# Designing a minibinder for dTDP-4-dehydrorhamnose reductase

Our target is dTDP-4-dehydrorhamnose reductase from Actinomycetota: MRRSEAKPSRAAVEAPALRVLVAGAGGMLGQDLVAASARRGHEVLGLARAELDITDARAVEDLITDARPDAIVNCAAWTDVDGAEANEREAMRVNDTAAALLATAAAAHDASVLFVSSDYVFDGEKGAPYVESDLTGAISAYGRTKQAGETSVAIANPRHFIVRSSWLFGVGGGNFVETMLRVGGEQSEVIVVSDQVGTPTYTPHLAAGLAELIEGEDYGIHHMPASGSCSWFEYAQEIFDQEALECRVMAGTTEMLARPAPRPRYSVLGSERPDRIELPHWRRGLAEYLGERAGVGRGTADRGTPGRGAEEVPR

We start from this minibinder: LDIDFDDDDPDDVVDYLTDEYRVRRVRENGFNVLYAEPLDSDDPDDELVLVFPAPGGNGSDDQ

A model of the two together, with the target as the first chain:
């Protein structure tokens, strides 16, 4: 504080700028994390899959040696749920083995590591919000691979953040909101499962929390979902309400399928940490997303939404 | 709907036939969309559409 200068301008107490390496920077969360870290004054190196294959141990070691990061944020993951049950070994290679490679290389260079994990590490049988001290019990291949990655990262690097979040959505990737907007524009009604409860989390909100978290030394497991909770049915209703779509959402159940899929029925995340970072309510995240996507939809940018043969097509 | 499809099938579009429906499953954005068309109707308003998540993650592998 300068003694002779006029007050009341409260200069922010600046932490030293960090050198932040973001793996998986081409995806929804990765893009938002690069932006959020840059807004906090950090020097950010964002690497998409084509620029860094995190499964290549030599490429990882060479890059980290050259870049000398203070923190590595791993946003890269196998999230292809369609393939995980048939390809658990490949999903494990990305979500566990490669995560461990990054964590080990970070430790060797005195860097922290952040691993993005999931509410799907839980079995969903608690009936109340899961806190950080609750035992995991993944029931899907995807959940098992993230659970394995959590363990491997924690072993490899004492300066770790394991951040569990849920139901991510944002610009730059496929998500439930986009599917509902398409179906709701084409159909007079849709059936959406109502017996699975969690929290939709807007990736700019999560990214802001992650960018803040890596500035400190509050290592360990963090739950960082949006505030609130809903079923997929309630989420679909809110999407249609905010967009004024006239499609009727009808409640379905997992049992309407002939074979129940192994999914947690209640995976809402809470936090018992006194240093927790709370994110805005999921409805606010949805409203912000809908505003953001409308701006992108009027622009010329293609967000790379996974679709067959589709170019940018007005709806 | 009494549909026994394979969630792990890697194809984005898969067709099934049941006793009552012709079902088209479309993978989209990490979700399953089922279009169940009754075998005894040509009315498009009789089609059922069901959306549910596939087991999914919070990562960014959809780059």
């Amino acid at each position: 504080m300068r003694r002779s200068e006029a007050k009341p301008s409260r200069a922010a107490v600046e932490a030293p700028a960090l050198r932040v390496l973001v793996a998986g920077a081409g995806g929804m969360l990765g893009q938002d994390l690069v932006a959020a870290s840059a807004r906090r004054g950090h020097e950010v190196l964002g690497l998409a899959r084509a620029e860094l294959d995190i499964t290549d141990a030599r490429a990882v070691e060479d890059l980290i040696t050259d870049a000398r990061p203070d923190a590595i944020v791993n946003c890269a993951a196998w999230t292809d749920v369609d393939g995980a049950e048939a390809n658990e070994r490949e999903a494990m290679r990305v979500n566990d083995t490669a995560a461990a490679l990054l964590a080990t290389a970070a430790a060797a260079h005195d860097a922290s590591v952040l691993f993005v994990s999931s509410d799907y590490v839980f079995d969903g049988e608690k009936g109340a919000p899961y806190v950080e001290s609750d035992l995991t019990g993944a029931i899907s291949a995807y959940g098992r691979t993230k659970q394995a990655g959590e363990t491997s990262v924690a072993i490899a690097n004492p300066r770790h953040f394991i951040v569990r979040s849920s139901w991510l959505f944002g610009v730059g990737g496929g998500n439930f909101v986009e599917t509902m907007l398409r179906v709701g524009g084409e159909q007079s009604e849709v059936i959406v499962v109502s017996d699975q409860v969690g929290t939709p989390t807007y990736t700019p909100h999560l990214a802001a929390g992650l960018a803040e978290l890596i500035e400190g030394e509050d290592y360990g497991i963090h739950h960082m979902p949006a505030s609130g909770s809903c079923s997929w049915f309630e989420y679909a209703q809110e999407i249609f309400d905010q967009e004024a779509l006239e499609c009727r959402v009808m409640a379905g159940t997992t049992e309407m399928l002939a074979r129940p899929a192994p999914r947690p029925r209640y995976s809402v995340l809470g936090s018992e940490r006194p240093d927790r970072i709370e994110l805005p309510h999921w409805r606010r995240g949805l409203a912000e997303y809908l505003g953001e996507r409308a701006g992108v939809g009027r622009g010329t940018a293609d967000r790379g939404t996974p679709g067959r043969g589709a170019e940018e097509v007005p709806r | 709907l009494d549909i026994d499809f394979d969630d792990d099938d890697p194809d984005d579009v898969v067709d099934y036939l049941t006793d009552e429906y012709r079902v088209r499953r479309v993978r989209e954005n990490g979700f399953n969309v089922l279009y169940a068309e009754p075998l005894d109707s040509d009315d498009p308003d009789d089609e059922l559409v069901l959306v549910f998540p596939a087991p999914g993650g919070n990562g960014s592998d959809d780059q």

Every structure and outcome here is computed, and none has been confirmed by experiment.

## The binder's tail and central strands

Our first variant makes two changes in the binder's C-terminal tail, Pro55Lys and Ser60Asp, and predicted binding is stronger. Position 55 trades the target's Val81 for Thr79. Ser60 hardly engages the target, whereas Asp60 hydrogen-bonds to the backbone of the target's Gly27 and pairs its own backbone with Cys75 and Ala77. Glycine-rich loops offer backbone NH groups that suit a carboxylate, so aspartate is a plausible contributor, though the changes are not tested separately. We carry both forward.

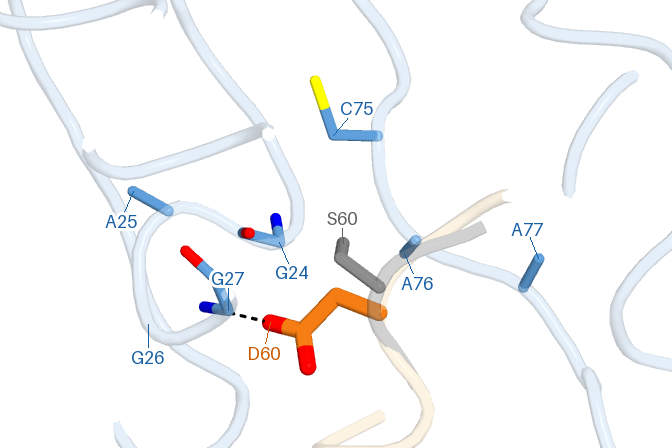
Ser60Asp beside the target's Gly27, Cys75 and Ala77, with the old side chain gray, the new one orange and target residues blue. In every panel, a dashed line is a polar contact in that particular model; the text counts only contacts that most of the models share.

Next come Glu28Leu, on the binder's second strand, and Asn29Arg, in the adjoining loop. Predicted binding is far weaker than for the best design so far, and we keep neither. Glu28 forms a salt bridge with the target's Arg182, while Asn29 hydrogen-bonds to its Thr179 and Asn175. The variant cannot be placed reliably, so we can only infer the cause: it removes a negative partner for the target's arginine and adds a positive charge nearby.

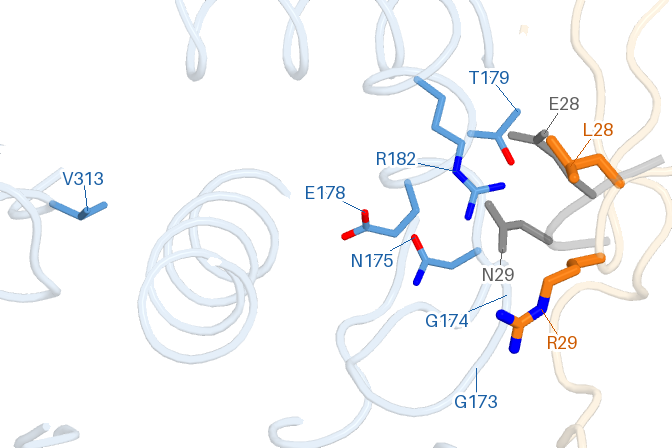
Glu28Leu and Asn29Arg with the target's Asn175, Thr179 and Arg182.

Back in the tail, Asn58Asp and Asp61Glu leave predicted binding about the same. Asn58 hydrogen-bonds to the target's backbone at Ser117 and Ser165; aspartate, lacking the amide donor, instead forms a salt bridge with the target's Lys146. Position 61 gives up its hydrogen bond to the target's Thr79. Gains and losses may cancel, and we retain the earlier residues.

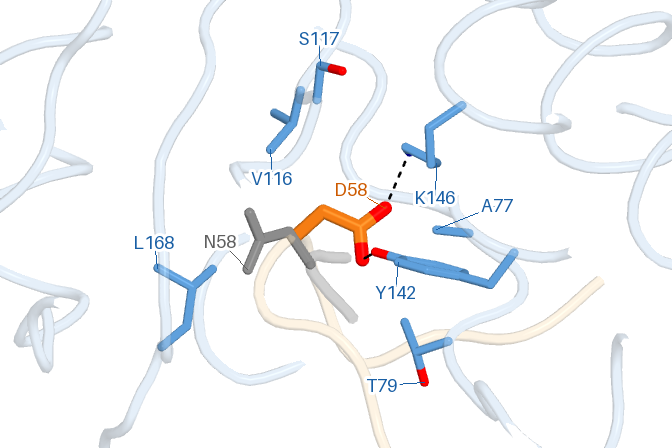
Asn58Asp among the target's Ser117, Tyr142, Lys146 and Leu168.

Now take Val49Ala and Pro53Tyr on the fourth strand, with Asn58Arg and Gln63Glu in the tail. Predicted binding becomes much weaker, and all are dropped. In the best design so far, Val49 rests against the target's Gln187, Pro53 against Trp232 and Arg263, and Gln63 against Ala76. Tyrosine at 53 or arginine at 58 might be too bulky, but we have no trustworthy arrangement of the variant to check.

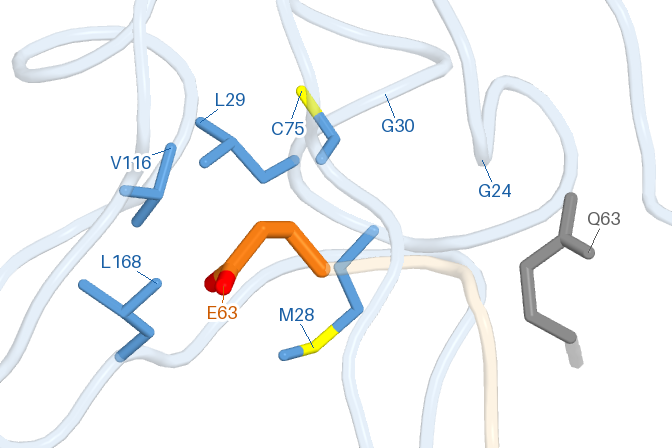
Gln63Glu, overlaid on the earlier design's pose, near the target's Met28, Leu29 and Cys75.

With Val33Ala on the third strand and Lys55Arg in the tail, predicted binding is far weaker. Val33 makes a hydrophobic contact with the target's Val183, which alanine may be too short to reach, and Lys55 lies against the target's Thr79. The new complex is too uncertain to separate these effects, and we leave both changes behind.

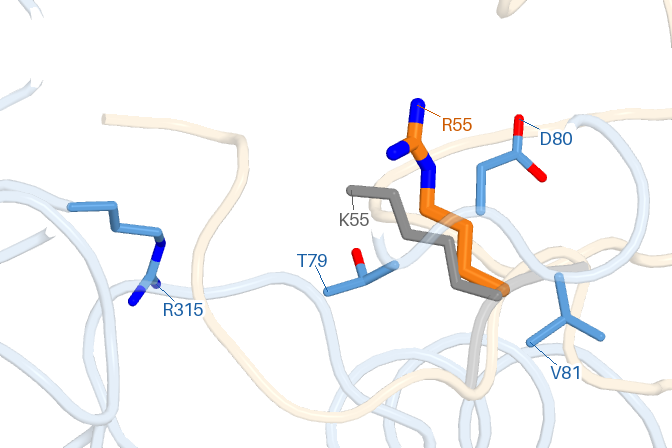
Lys55Arg near the target's Thr79, Asp80 and Val81.

The next variant pairs Val33Phe with Gly59Ser, and it too gives much weaker predicted binding. Again its placement is unreliable. Phenylalanine might crowd the target helix carrying Val183. The binder's Gly59 only brushes the target, but may allow a bend that serine resists. Valine may be the size that suits position 33, although neither replacement is tested alone. Val33 and Gly59 stay.

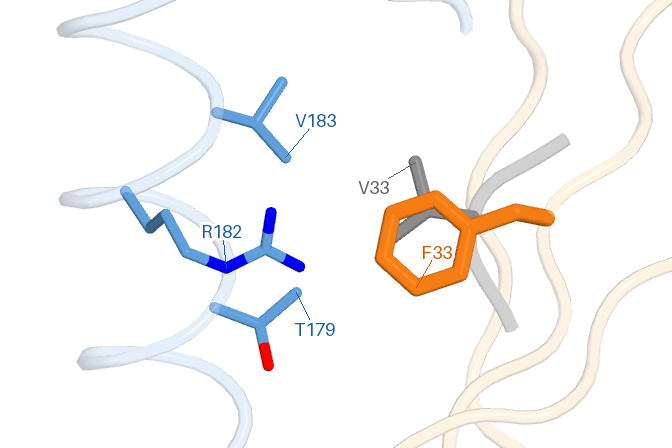
Val33Phe facing the target's Thr179, Arg182 and Val183.

## The loops at either end of the binder

We turn to Phe5Leu, near the N-terminus, and Gly56Asp, in the tail. Together they make predicted binding stronger. Position 5 only grazes the target either way. Position 56, however, goes from light contact to hydrogen bonds with the target's Ser118 and Tyr142, plus backbone pairing with Thr79. Hydroxyl groups are good partners for a carboxylate, which may outweigh repulsion from the target's nearby Asp119. Both changes join the best design so far.

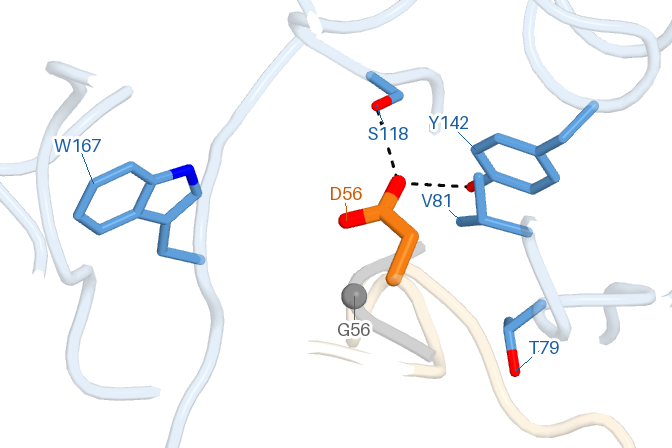
Gly56Asp with the target's Thr79, Ser118 and Tyr142.

On that background, Asp2Phe and Ala54Glu leave predicted binding essentially unchanged. Phe2 settles against the target's Glu255. Glu54 keeps alanine's backbone bond to the target's Val81 and adds others to Asp82 and Arg263, but brings its charge close to Asp80. Repulsion on this acidic stretch may offset the added bonds. Neither change is kept.

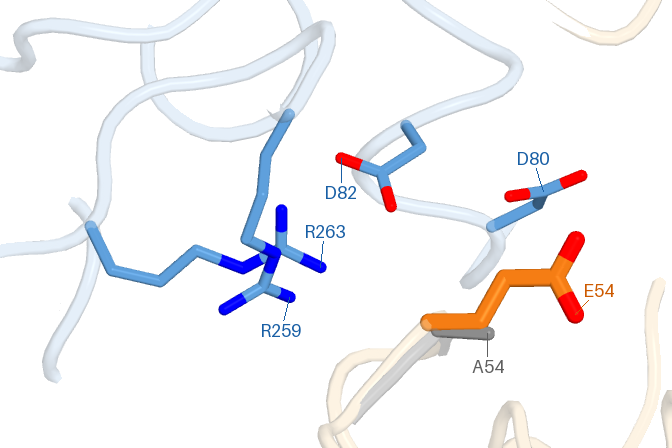
Ala54Glu near the target's Asp80, Asp82, Arg259 and Arg263.

For Leu34Ile on the third strand and Gln63Asp at the tail's tip, predicted binding holds about level. Either side chain at 34 just skims the target's Leu257. Gln63 lies against the target's Ala48 and hydrogen-bonds to the backbone of Arg49, while Asp63 finds no lasting partner, suggesting that the tip contributes little. We continue without these changes.

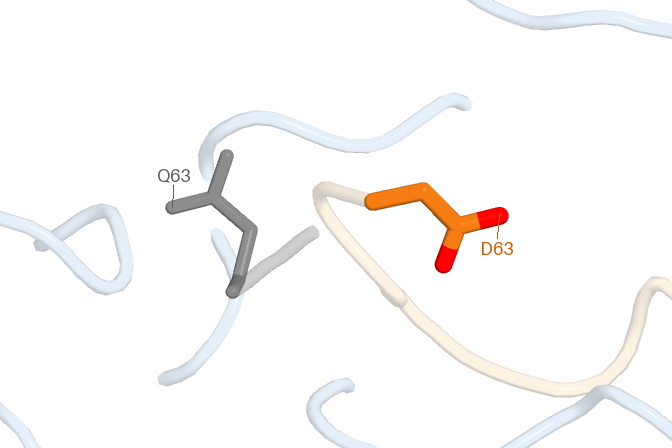
Gln63Asp, with the old binder overlaid on the new pose and no target residue close enough to draw.

Combine Glu28Lys, Lys55Arg, Asp60Gln and Gln63Thr, and predicted binding is weaker. Lys28 loses the salt bridge to the target's Arg182, and Gln60 exchanges the bond to the target's Gly27 for one to Lys146. Arg55 keeps lysine's contacts, and Thr63 still touches the target's Arg49 but without the hydrogen bond. The whole binder shifts, breaking bonds from its Asn29 and Tyr35 to the target's Thr179 and Arg182. Losing the acidic side chains is a reasonable explanation, though not an isolated one. We set this variant aside.

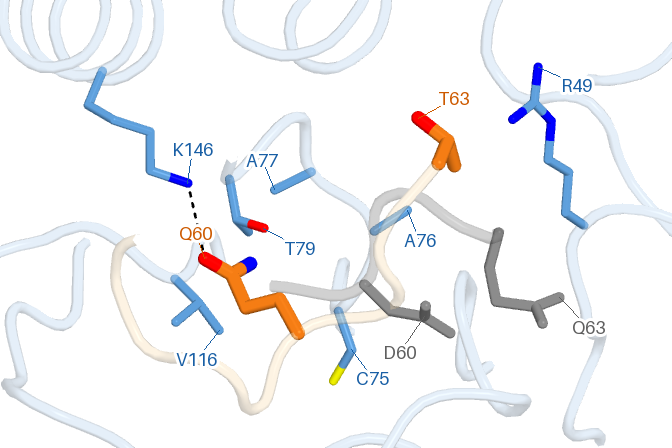
Asp60Gln and Gln63Thr with the target's Arg49, Cys75, Ala77 and Lys146.

## The N-terminal segment, the strands and the start of the tail

Here the changes are Asp2Arg, Asn32His, Glu37Leu and Pro44Glu, and predicted binding comes out stronger. Arg2 lightly touches the target around Glu255, His32 on the third strand grazes its Asp82 and Arg259, and positions 37 and 44 make no stable contact before or after. Those contacts hardly explain the result.

Elsewhere, the binder's Ile3 and Leu5 now nestle against the target's Leu257, and Leu5 pairs its backbone with the target's Ala258, although Asp60 loses its bond to the target's Gly27. The benefit may come indirectly from a better-seated N-terminus. All four changes go forward.

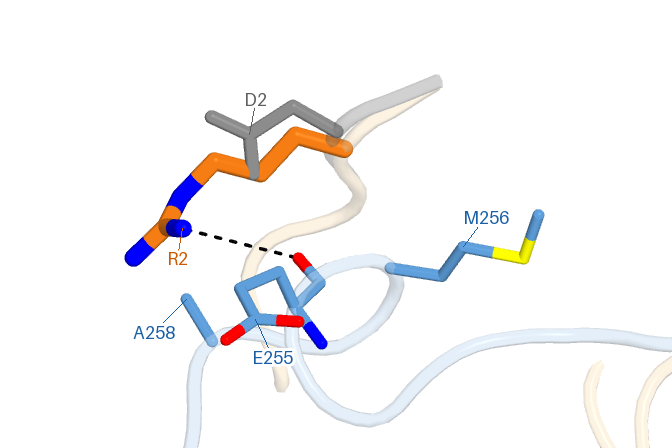
Asp2Arg beside the target's Glu255, Met256 and Ala258.

Next we have Leu5Phe, His32Tyr, Leu37Lys and Asp56Asn, which give weaker predicted binding. Phe5 lacks leucine's backbone bond to the target's Ala258, while positions 32 and 37 remain peripheral. Asn56, despite its similar shape, loses aspartate's hydrogen bonds to the target's Thr79, Ser118 and Tyr142. That suggests the carboxylate matters, although position 5 could share responsibility. The best design so far stands.

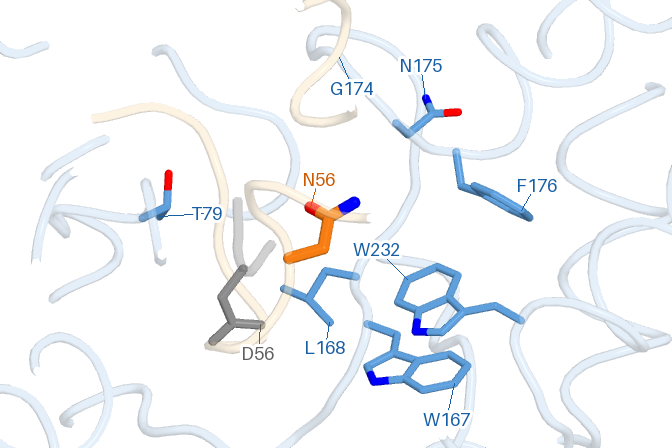
Asp56Asn near the target's Thr79, Trp167 and Trp232.

With Arg2Met and Val49Met, predicted binding is weaker. Met49 preserves the backbone pairing with the target's Ile191 and extends to Val183 and Val190, while Met2 leans on the target's Ala258. But the binder's Ile3 and Leu5 come away from the target's Leu257. Extra contact at one site apparently fails to repay the loss at another, and we keep neither change.

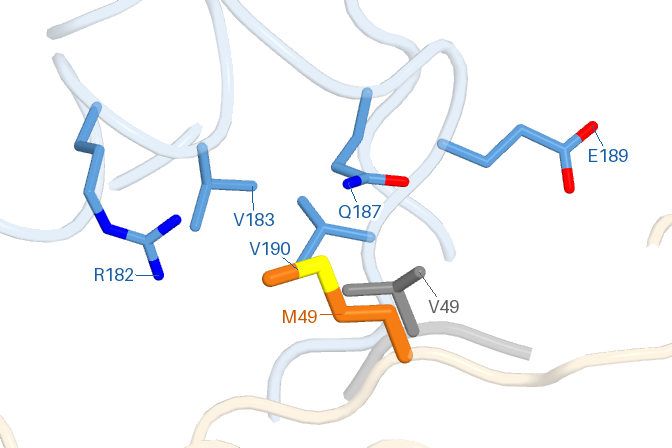
Val49Met among the target's Val183, Gln187 and Val190.

Asp56Val and Gly57Arg alter neighbors in the tail, and the result is weaker predicted binding. Valine cannot reproduce aspartate's side-chain hydrogen bonds, and arginine replaces a flexible glycine that only skirts the target's Leu168. Neither new residue holds a contact, and some N-terminal contacts are lost too. This again fits a preference for aspartate at 56, without isolating it. Both changes are discarded.

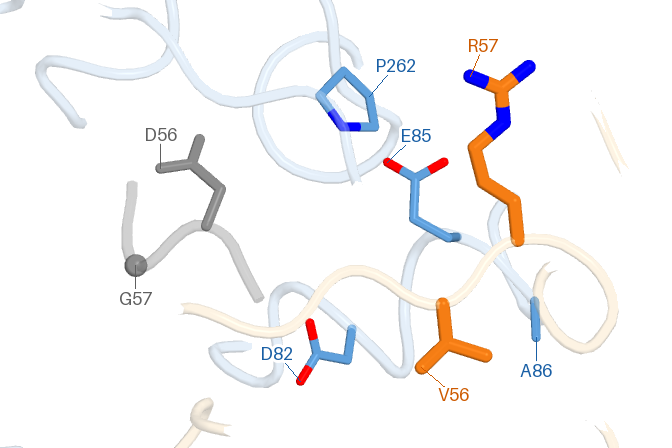
Asp56Val and Gly57Arg, with the old binder overlaid on the new pose, near the target's Asp82, Glu85 and Pro262.

## The whole interface

The best design overall carries Asp2Arg, Phe5Leu, Asn32His, Glu37Leu, Pro44Glu, Pro55Lys, Gly56Asp and Ser60Asp. Its predicted binding is far stronger than the starting design's, and its interface is modelled with confidence.

Here is its sequence: LRIDLDDDDPDDVVDYLTDEYRVRRVRENGFHVLYALPLDSDDEDDELVLVFPAKDGNGDDDQ

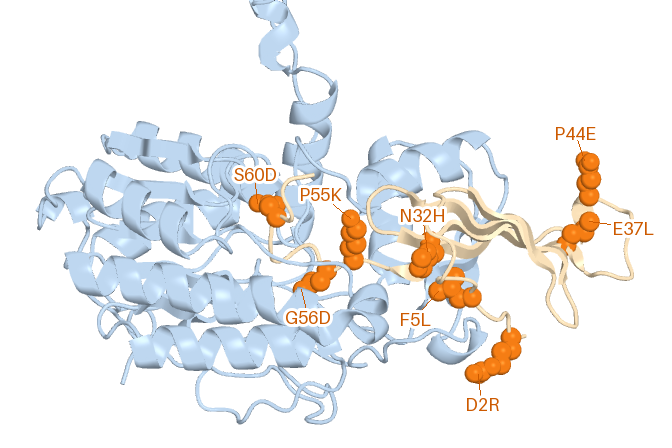
The final complex, with the target pale blue, the binder pale orange and side chains that differ from the start as orange spheres.

So what does this target want? The predictions favor a hydrophobic strand, binder residues 48 to 53, that pairs its backbone with the target's Ile191. They keep compact valines at 33 and 49, with Phe31 and Pro53 against the target's Trp232. Alongside, an acidic Glu28 and the polar groups of Asn29 and Tyr35 meet the target's Thr179 and Arg182, while aliphatic Ile3 and Leu5 cover its Leu257.

In the tail, the predictions favor short, hydrogen-bonding side chains: Asp56 for the target's Ser118 and Tyr142, Asn58 for its backbone around Ser117 and Ser165, and Asp60 for its backbone from Met28 to Gly30. Aspartate also appears tolerated at 58.

They argue against removing the acids at binder positions 28, 56 and 60, resizing Val33, adding bulk at 53 or 57 to 59, or loosening the N-terminal segment. Because every variant combines changes, each of these preferences remains an inference.